User: What chemical problem does this site pose for a nanobody?

Expert: The target, a nuclear transport factor 2 family protein from Pseudomonadota, mixes arginines and glutamates with greasy side chains. A binder must cover the nonpolar patches without stranding charges away from water. Every structure and binding outcome here is computed, with no measurement behind it.

User: Here are the sequences, each numbered sequentially, without antibody numbering.

Target: MNEKPSTALNEALRSQISVADEQRVVALISGDRTALEGILSDELVYVHSSGREETKELYINRILEGMYDYRSFVTTRRELRVQGDLVLDNGDADIDIVVNGTMREIASRFLMVWRNEEGNWRLFRFHGVSIARETTSQ

Starting nanobody, the initial reference: EVKLVESGGGLVQPGGSLRLSCAASGSEFEFIFMGWYRQTPGKQRDLVADISPAPLAEYGDSVKGRFTISRDNTKNTVYLQMNSLKPEDTAVYYCYGDFDFDFMYWGQGTQVTVSS

Predicted structure:
Amino acid sequence: MNEKPSTALNEALRSQISVADEQRVVALISGDRTALEGILSDELVYVHSSGREETKELYINRILEGMYDYRSFVTTRRELRVQGDLVLDNGDADIDIVVNGTMREIASRFLMVWRNEEGNWRLFRFHGVSIARETTSQ
Amino acid sequence: EVKLVESGGGLVQPGGSLRLSCAASGSEFEFIFMGWYRQTPGKQRDLVADISPAPLAEYGDSVKGRFTISRDNTKNTVYLQMNSLKPEDTAVYYCYGDFDFDFMYWGQGTQVTVSS
């Protein structure tokens, strides 16, 4: 068993997180309850750009009822740091989402925390802030 | 300017009921999400209830089954029916609204005191 991460181990971890995040984005866009429940921690706290926070159940239910209709979520920068069974994932993303029937284009600076839960990486925390946004014409 | 104004707080005995209401004044905005937090002295604000326009409601664990959130989308107003009140429910209750994921707007709070 390796006592310190090597370059190859760090690249493997980066690949695992990238795969997990791809699964999360696919689940968001498709609105697949089973996929969402598998990639989100039961202890998720999701903080939206406004500062409003949601638990896993509320967040999923709002996706399923069509309140949140994710069209794309494209990570443009990602910096990972391992801390025990957590991965701190600081980055930027461009998010296109229809909220209650209104399209929003959000440039988000985020912290995601991934937790290894019995061999599965699950999103444990999300906290985003807007870094650049133009008012969309109605 | 949009402001949220709470009403309906007061003093009530254990087992009693209160109905809080919260209305937006200056109403250029229609909030998507509205709800209530509460804060006891020396503690963080805790979620009491949150409701969408659809509506889909969620409650804090300590109030499930006793409190009911509802809203009137035509008046941009949210209500909290609080039944079977306990001393532990004593707090300042803050209304909030979230417009377009931009900012949470907060009311000034209304005191609820449950005491014999």

What about F33Y, I51Y, D98L and D102K, written F33->Y, I51->Y, D98->L and D102->K? Binder F33 rests against target R52, R62, M67 and Y68, and I51 grazes R62. In CDR3, D98 bonds to target S50 and R52, and D102 pairs with R133.

Expert: Computed binding goes down sharply, and no reliable pose emerges. Removing two acids that face arginines may be costly, though no mutation is tested alone.

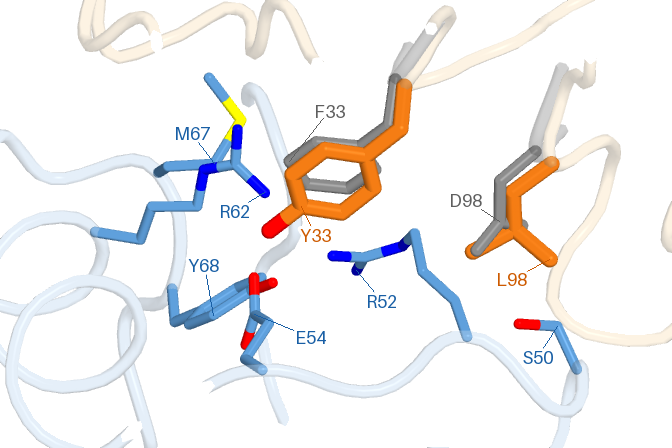
F33->Y and D98->L overlaid on the reference pose near target S50, R52 and R62, with old side chains gray, new ones orange and target residues blue. Throughout, dashed lines are the polar contacts of just the one model drawn; the text counts only contacts that most of the models share.

User: What about I32->V, F33->L and L56->I? I32 in CDR1 touches target N100, while L56 in CDR2 lies along the helix at L58, N61, R62 and E65.

Expert: The prediction is about level, so the reference stays. V32 meets target V99 and N100, L33 keeps the ring's partners except Y68, and I56 touches only E65. These conservative hydrophobic swaps seem tolerated together.

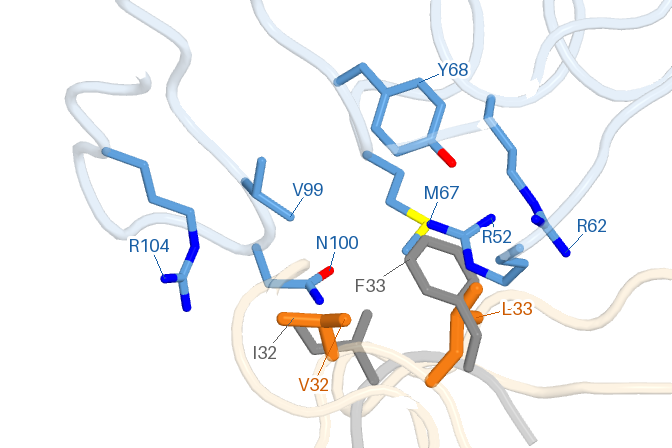
F33->L and I32->V near target M67, Y68, V99 and N100.

User: And F33->L with D50->P and D102->E? Binder D50, in CDR2, forms a salt bridge with target R62.

Expert: This variant falls far behind in the prediction, with no trustworthy placement. Since L33 is tolerated in the previous variant, suspicion falls on proline, which removes a charge and may distort the strand. E102 could also contribute.

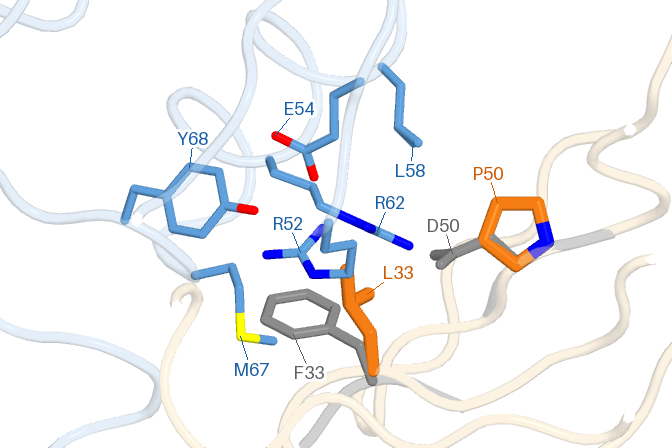
F33->L and D50->P overlaid on the reference pose near target R52 and R62.

User: How about S52->R, P53->M, L56->S and D98->G? Binder S52 hydrogen-bonds to target E65, P53 touches M67, L56 covers the helix, and D98 holds S50 and R52.

Expert: It underperforms badly in silico, and its pose is uncertain. A long arginine may crowd the helix, while glycine gives up the acid's bonds.

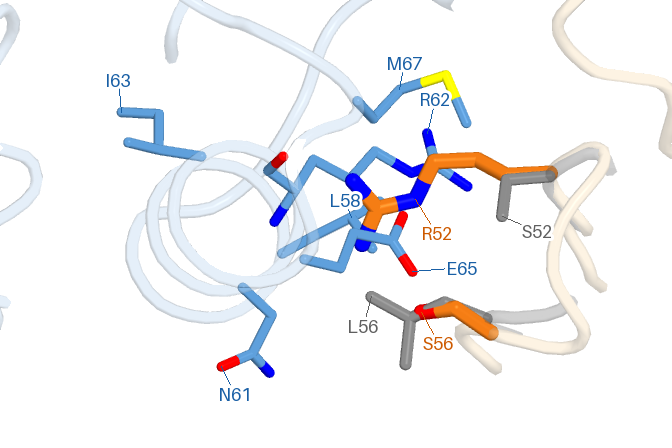
L56->S and S52->R overlaid on the reference pose near target R62, E65 and M67.

User: What if F33->D and D50->W replace the ring beside target M67 and the acid facing R62?

Expert: By the score it is far inferior, and no dependable complex forms. The pair probably mismatches both spots, putting charge against nonpolar surface and bulk where a salt bridge belongs.

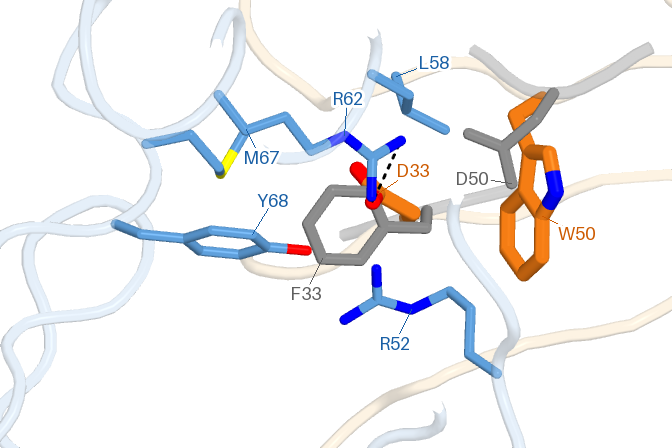
F33->D and D50->W near target R52, R62, M67 and Y68.

User: Consider P53->I, L56->S, E58->S and M104->L. P53 touches target M67, L56 and E58 both touch target L58, and M104 in CDR3 covers S50, G51 and R52.

Expert: Computed binding goes up, and this becomes the reference. S56 hydrogen-bonds to target R62 and E65, plausibly suiting that charged helix face. S58 and L104 still touch target L58 and R52, respectively, while I53 only brushes M67 and N100. The credit belongs to the set.

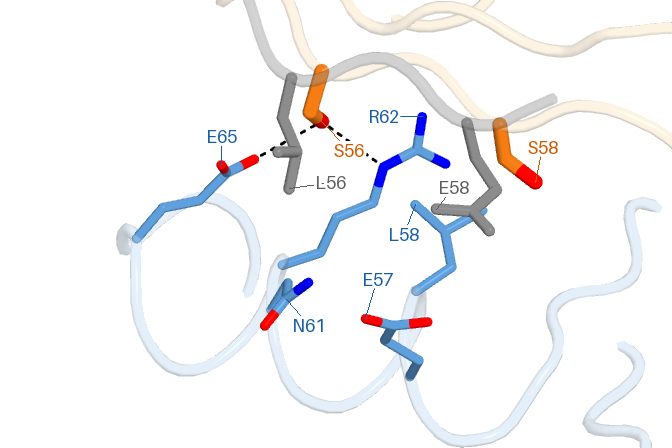
L56->S and E58->S near target L58, R62 and E65.

User: What do F103->Y and L104->E do? F103 only skims target S50, and L104 leans on S50 and R52.

Expert: The variant comes out far behind in the prediction. Y103 remains peripheral, and E104 hydrogen-bonds to the backbone of target R52 without forming a salt bridge. Nonpolar cover probably serves this spot better than another acid.

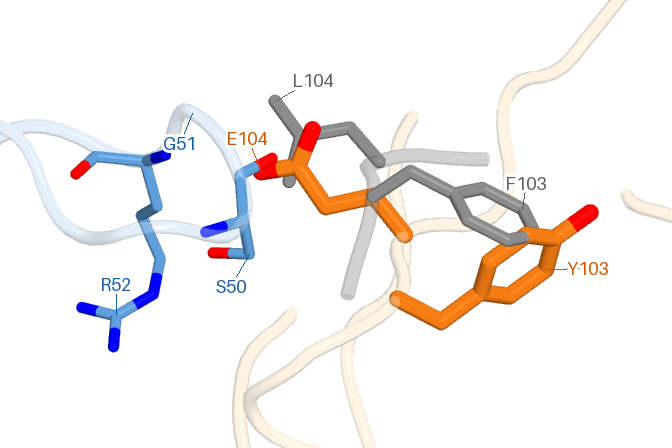
L104->E and F103->Y near target S50, G51 and R52.

User: And I32->F with D98->A? I32 touches target M67 and N100, and D98 bonds to S50 and R52.

Expert: Computed binding drops steeply. The pose shifts, F32 adds target V99, and A98 keeps no stable contact. Losing a polar anchor, adding bulk, or both may displace the binder.

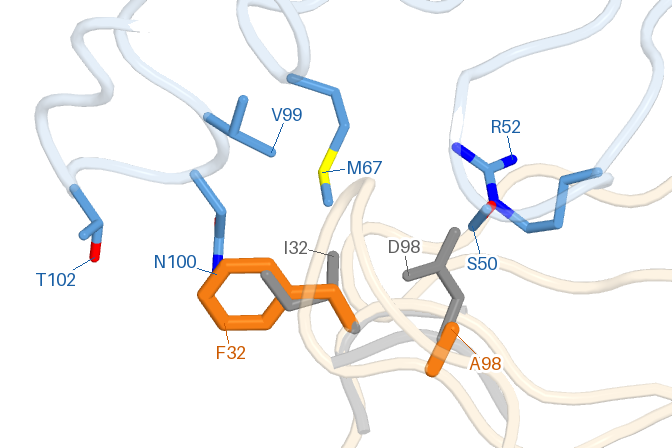
I32->F and D98->A near target S50, R52, M67 and V99.

User: What about Y96->S and F101->I in CDR3? Y96 touches target R52. F101 nestles among H48, Y68, V99 and I106, with backbone bonds to S49 and S50.

Expert: It underperforms the reference in silico. S96 loses its contact, and I101 keeps backbone bonding but misses target H48 and Y68. Either loss could explain the decline.

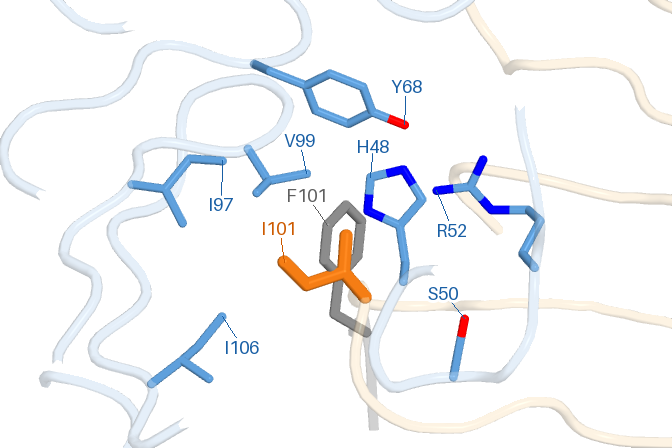
F101->I near target H48, Y68, V99 and I106.

User: How do I32->L, S58->F and F103->D fare? I32 meets target M67 and N100, S58 meets L58, and F103 grazes S50.

Expert: This variant is superior by the score and takes over as the reference. L32 keeps the same partners, D103 stays marginal, and F58 spreads across target E57 and L58. Binder D50 gains a salt bridge to target R52 as D98 loses its own. Wider cover of the helix may help, but no mutation is isolated.

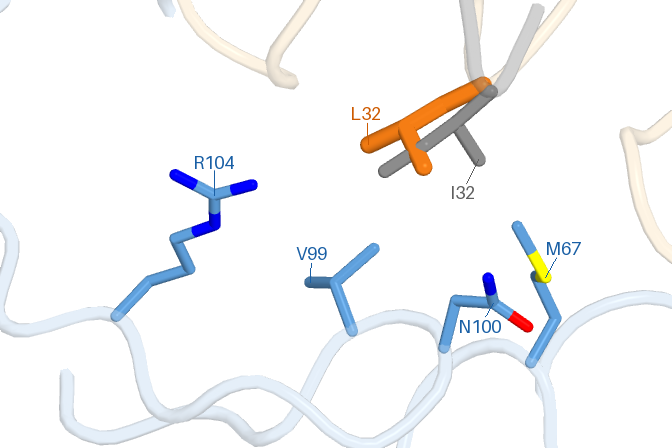
I32->L near target M67, V99 and N100.

User: What about L32->D and L104->G, where the leucines cover target M67 and N100, and S50 through R52?

Expert: Computed binding goes down a long way. D32 hydrogen-bonds to target N100 but leaves M67, and G104 scarcely reaches S50. The new bond apparently cannot repay the lost hydrophobic contact.

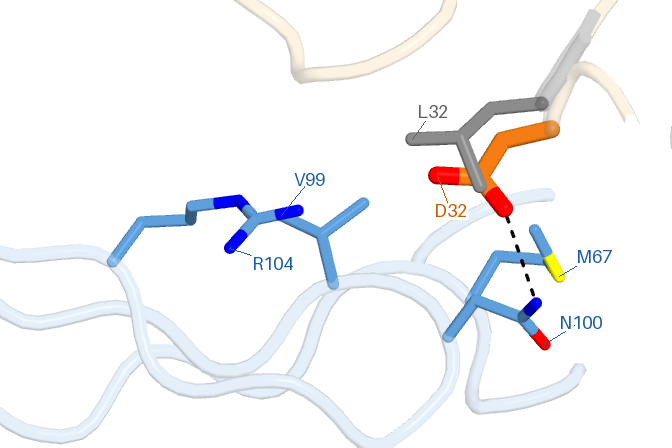
L32->D near target M67, V99 and N100.

User: And L32->N, F33->W and L104->M? L32 and F33 share target M67, F33 also touches both R52 and R62, and L104 covers S50 through R52.

Expert: It is much inferior by the score. N32 makes only faint contact, W33 trades target R62 for V99, and binder D50 loses its bridge to R52. M104 retains S50 and R52 and is present in the starting design, so the CDR1 mutations are likelier causes.

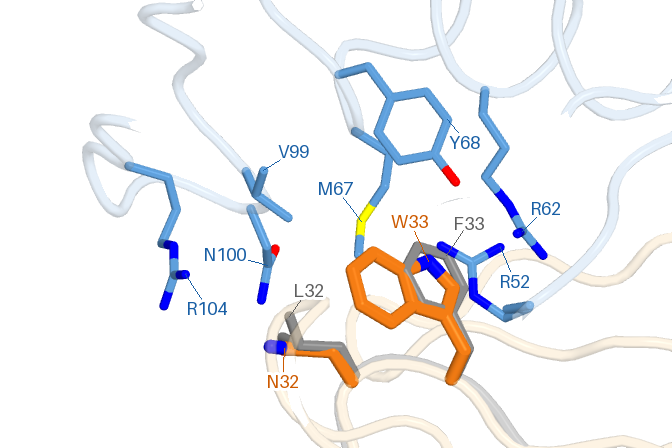
F33->W and L32->N near target R62, M67, Y68 and V99.

User: Suppose F33->L joins F101->H and L104->G. Both rings touch target Y68, F101 also meets H48, I97, V99 and I106, and L104 covers S50 through R52.

Expert: The variant heavily underperforms in silico. L33 loses target Y68, H101 keeps only Y68 and a backbone pairing with S50, and G104 hardly makes contact. Stripping nonpolar surface from CDR3 is the probable cost.

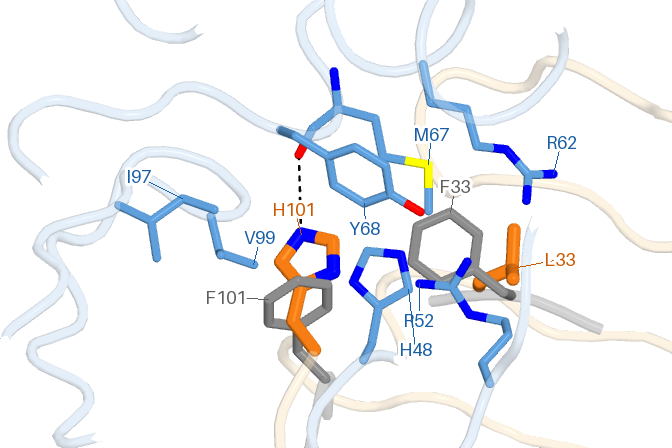
F101->H and F33->L near target H48, Y68, I97 and V99.

User: What about F58->S, D100->T, F101->P and L104->S? F58 covers target E57 and L58, D100 has a backbone hydrogen bond with R104, and F101 and L104 flank S50.

Expert: It lands far behind in the prediction, without a credible pose. Proline lacks the amide hydrogen used in backbone pairing, and the serines shed hydrophobic surface, so several losses may add up.

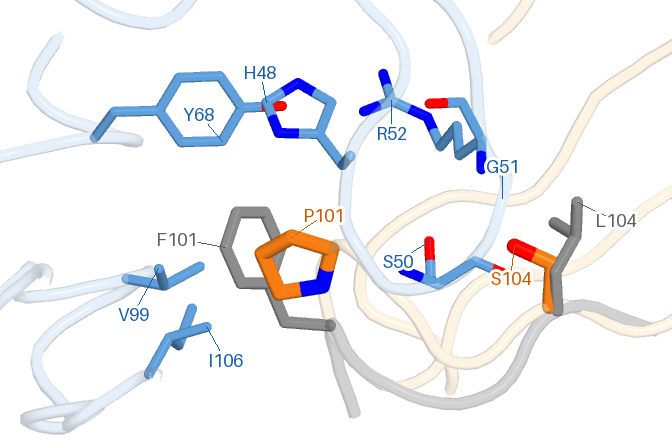
F101->P and L104->S overlaid on the reference pose near target H48, S50, R52 and Y68.

User: How about D50->L, I51->L, I53->A and D100->E? D50 bridges target R52 and R62, the isoleucines brush R62, M67 and N100, and D100 bonds to R104.

Expert: Computed binding falls steeply, and the model cannot place the binder with confidence. Leucine leaves two arginines without their shared counter-charge, the most plausible cause.

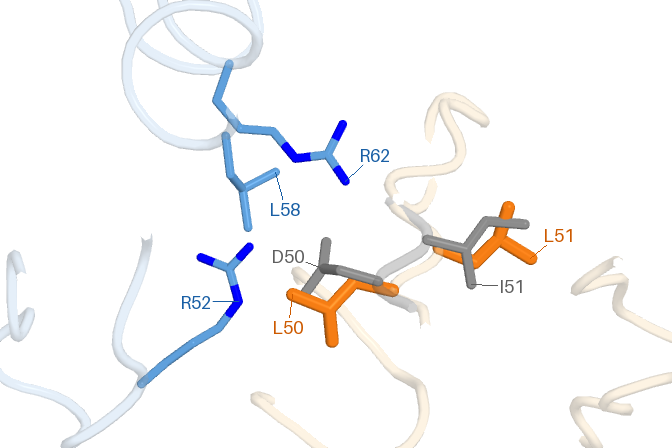
D50->L and I51->L overlaid on the reference pose near target R52, L58 and R62.

User: And D50->S, I53->L, F58->R and D98->N? D50 pairs with both target arginines, I53 skims M67 and N100, F58 covers E57 and L58, and D98 meets S50 and R52.

Expert: By the score this is far inferior, with no settled pose. Removing two acids and adding an arginine probably works against the target's positive patch.

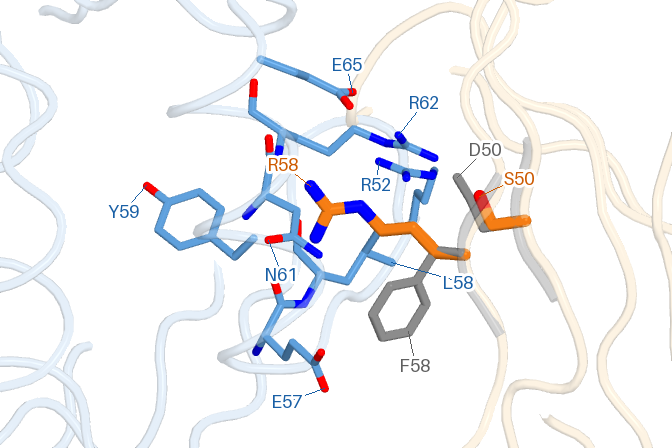
F58->R and D50->S overlaid on the reference pose near target R52, E57, L58 and R62.

User: What about D50->E and F101->L? D50 bridges target R52 and R62 and touches L58, while F101 sits among H48, Y68, I97, V99 and I106.

Expert: It outperforms the reference in silico and replaces it. E50 keeps both salt bridges despite nearing target E54. L101 touches H48, Y68 and V99 and pairs its backbone with S49 and S50. Leucine may let the backbones fit more closely, though either mutation could drive the gain.

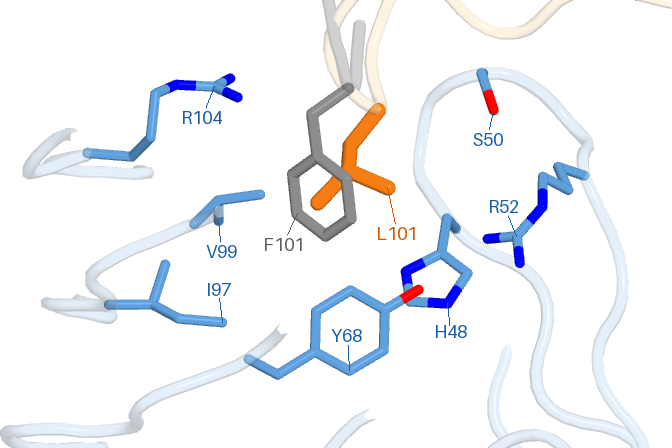
F101->L near target H48, S50, Y68 and V99.

User: Which design is best overall, and what does this target want?

Expert: That variant is best, far ahead of the start in the prediction and with a confidently modelled interface. It carries I32->L, D50->E, P53->I, L56->S, E58->F, F101->L, F103->D and M104->L.

Final nanobody: EVKLVESGGGLVQPGGSLRLSCAASGSEFEFLFMGWYRQTPGKQRDLVAEISIAPSAFYGDSVKGRFTISRDNTKNTVYLQMNSLKPEDTAVYYCYGDFDLDDLYWGQGTQVTVSS

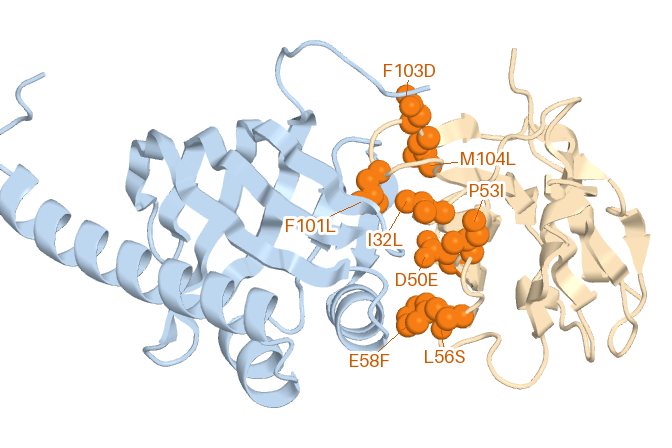
The final complex, with the target pale blue, the binder pale orange and side chains that differ from the start as orange spheres.

The predictions favor an acid at binder position 50, between target R52 and R62, and aspartate at 98, bonding to S50. They favor moderately sized hydrophobic residues at 32 and 33 against target M67, and leucine at 104 over S50 through R52. Position 101 suits leucine or phenylalanine, reaching target H48, Y68 and V99 with its backbone free to pair. Along the helix, serine at 56 and phenylalanine at 58 accompany gains.

They disfavor removing the acids at 50 or 98, polar residues at 32, glycine or polar residues at 104, and proline at 50 or 101. Because the mutations come in groups, each single-position preference remains an inference.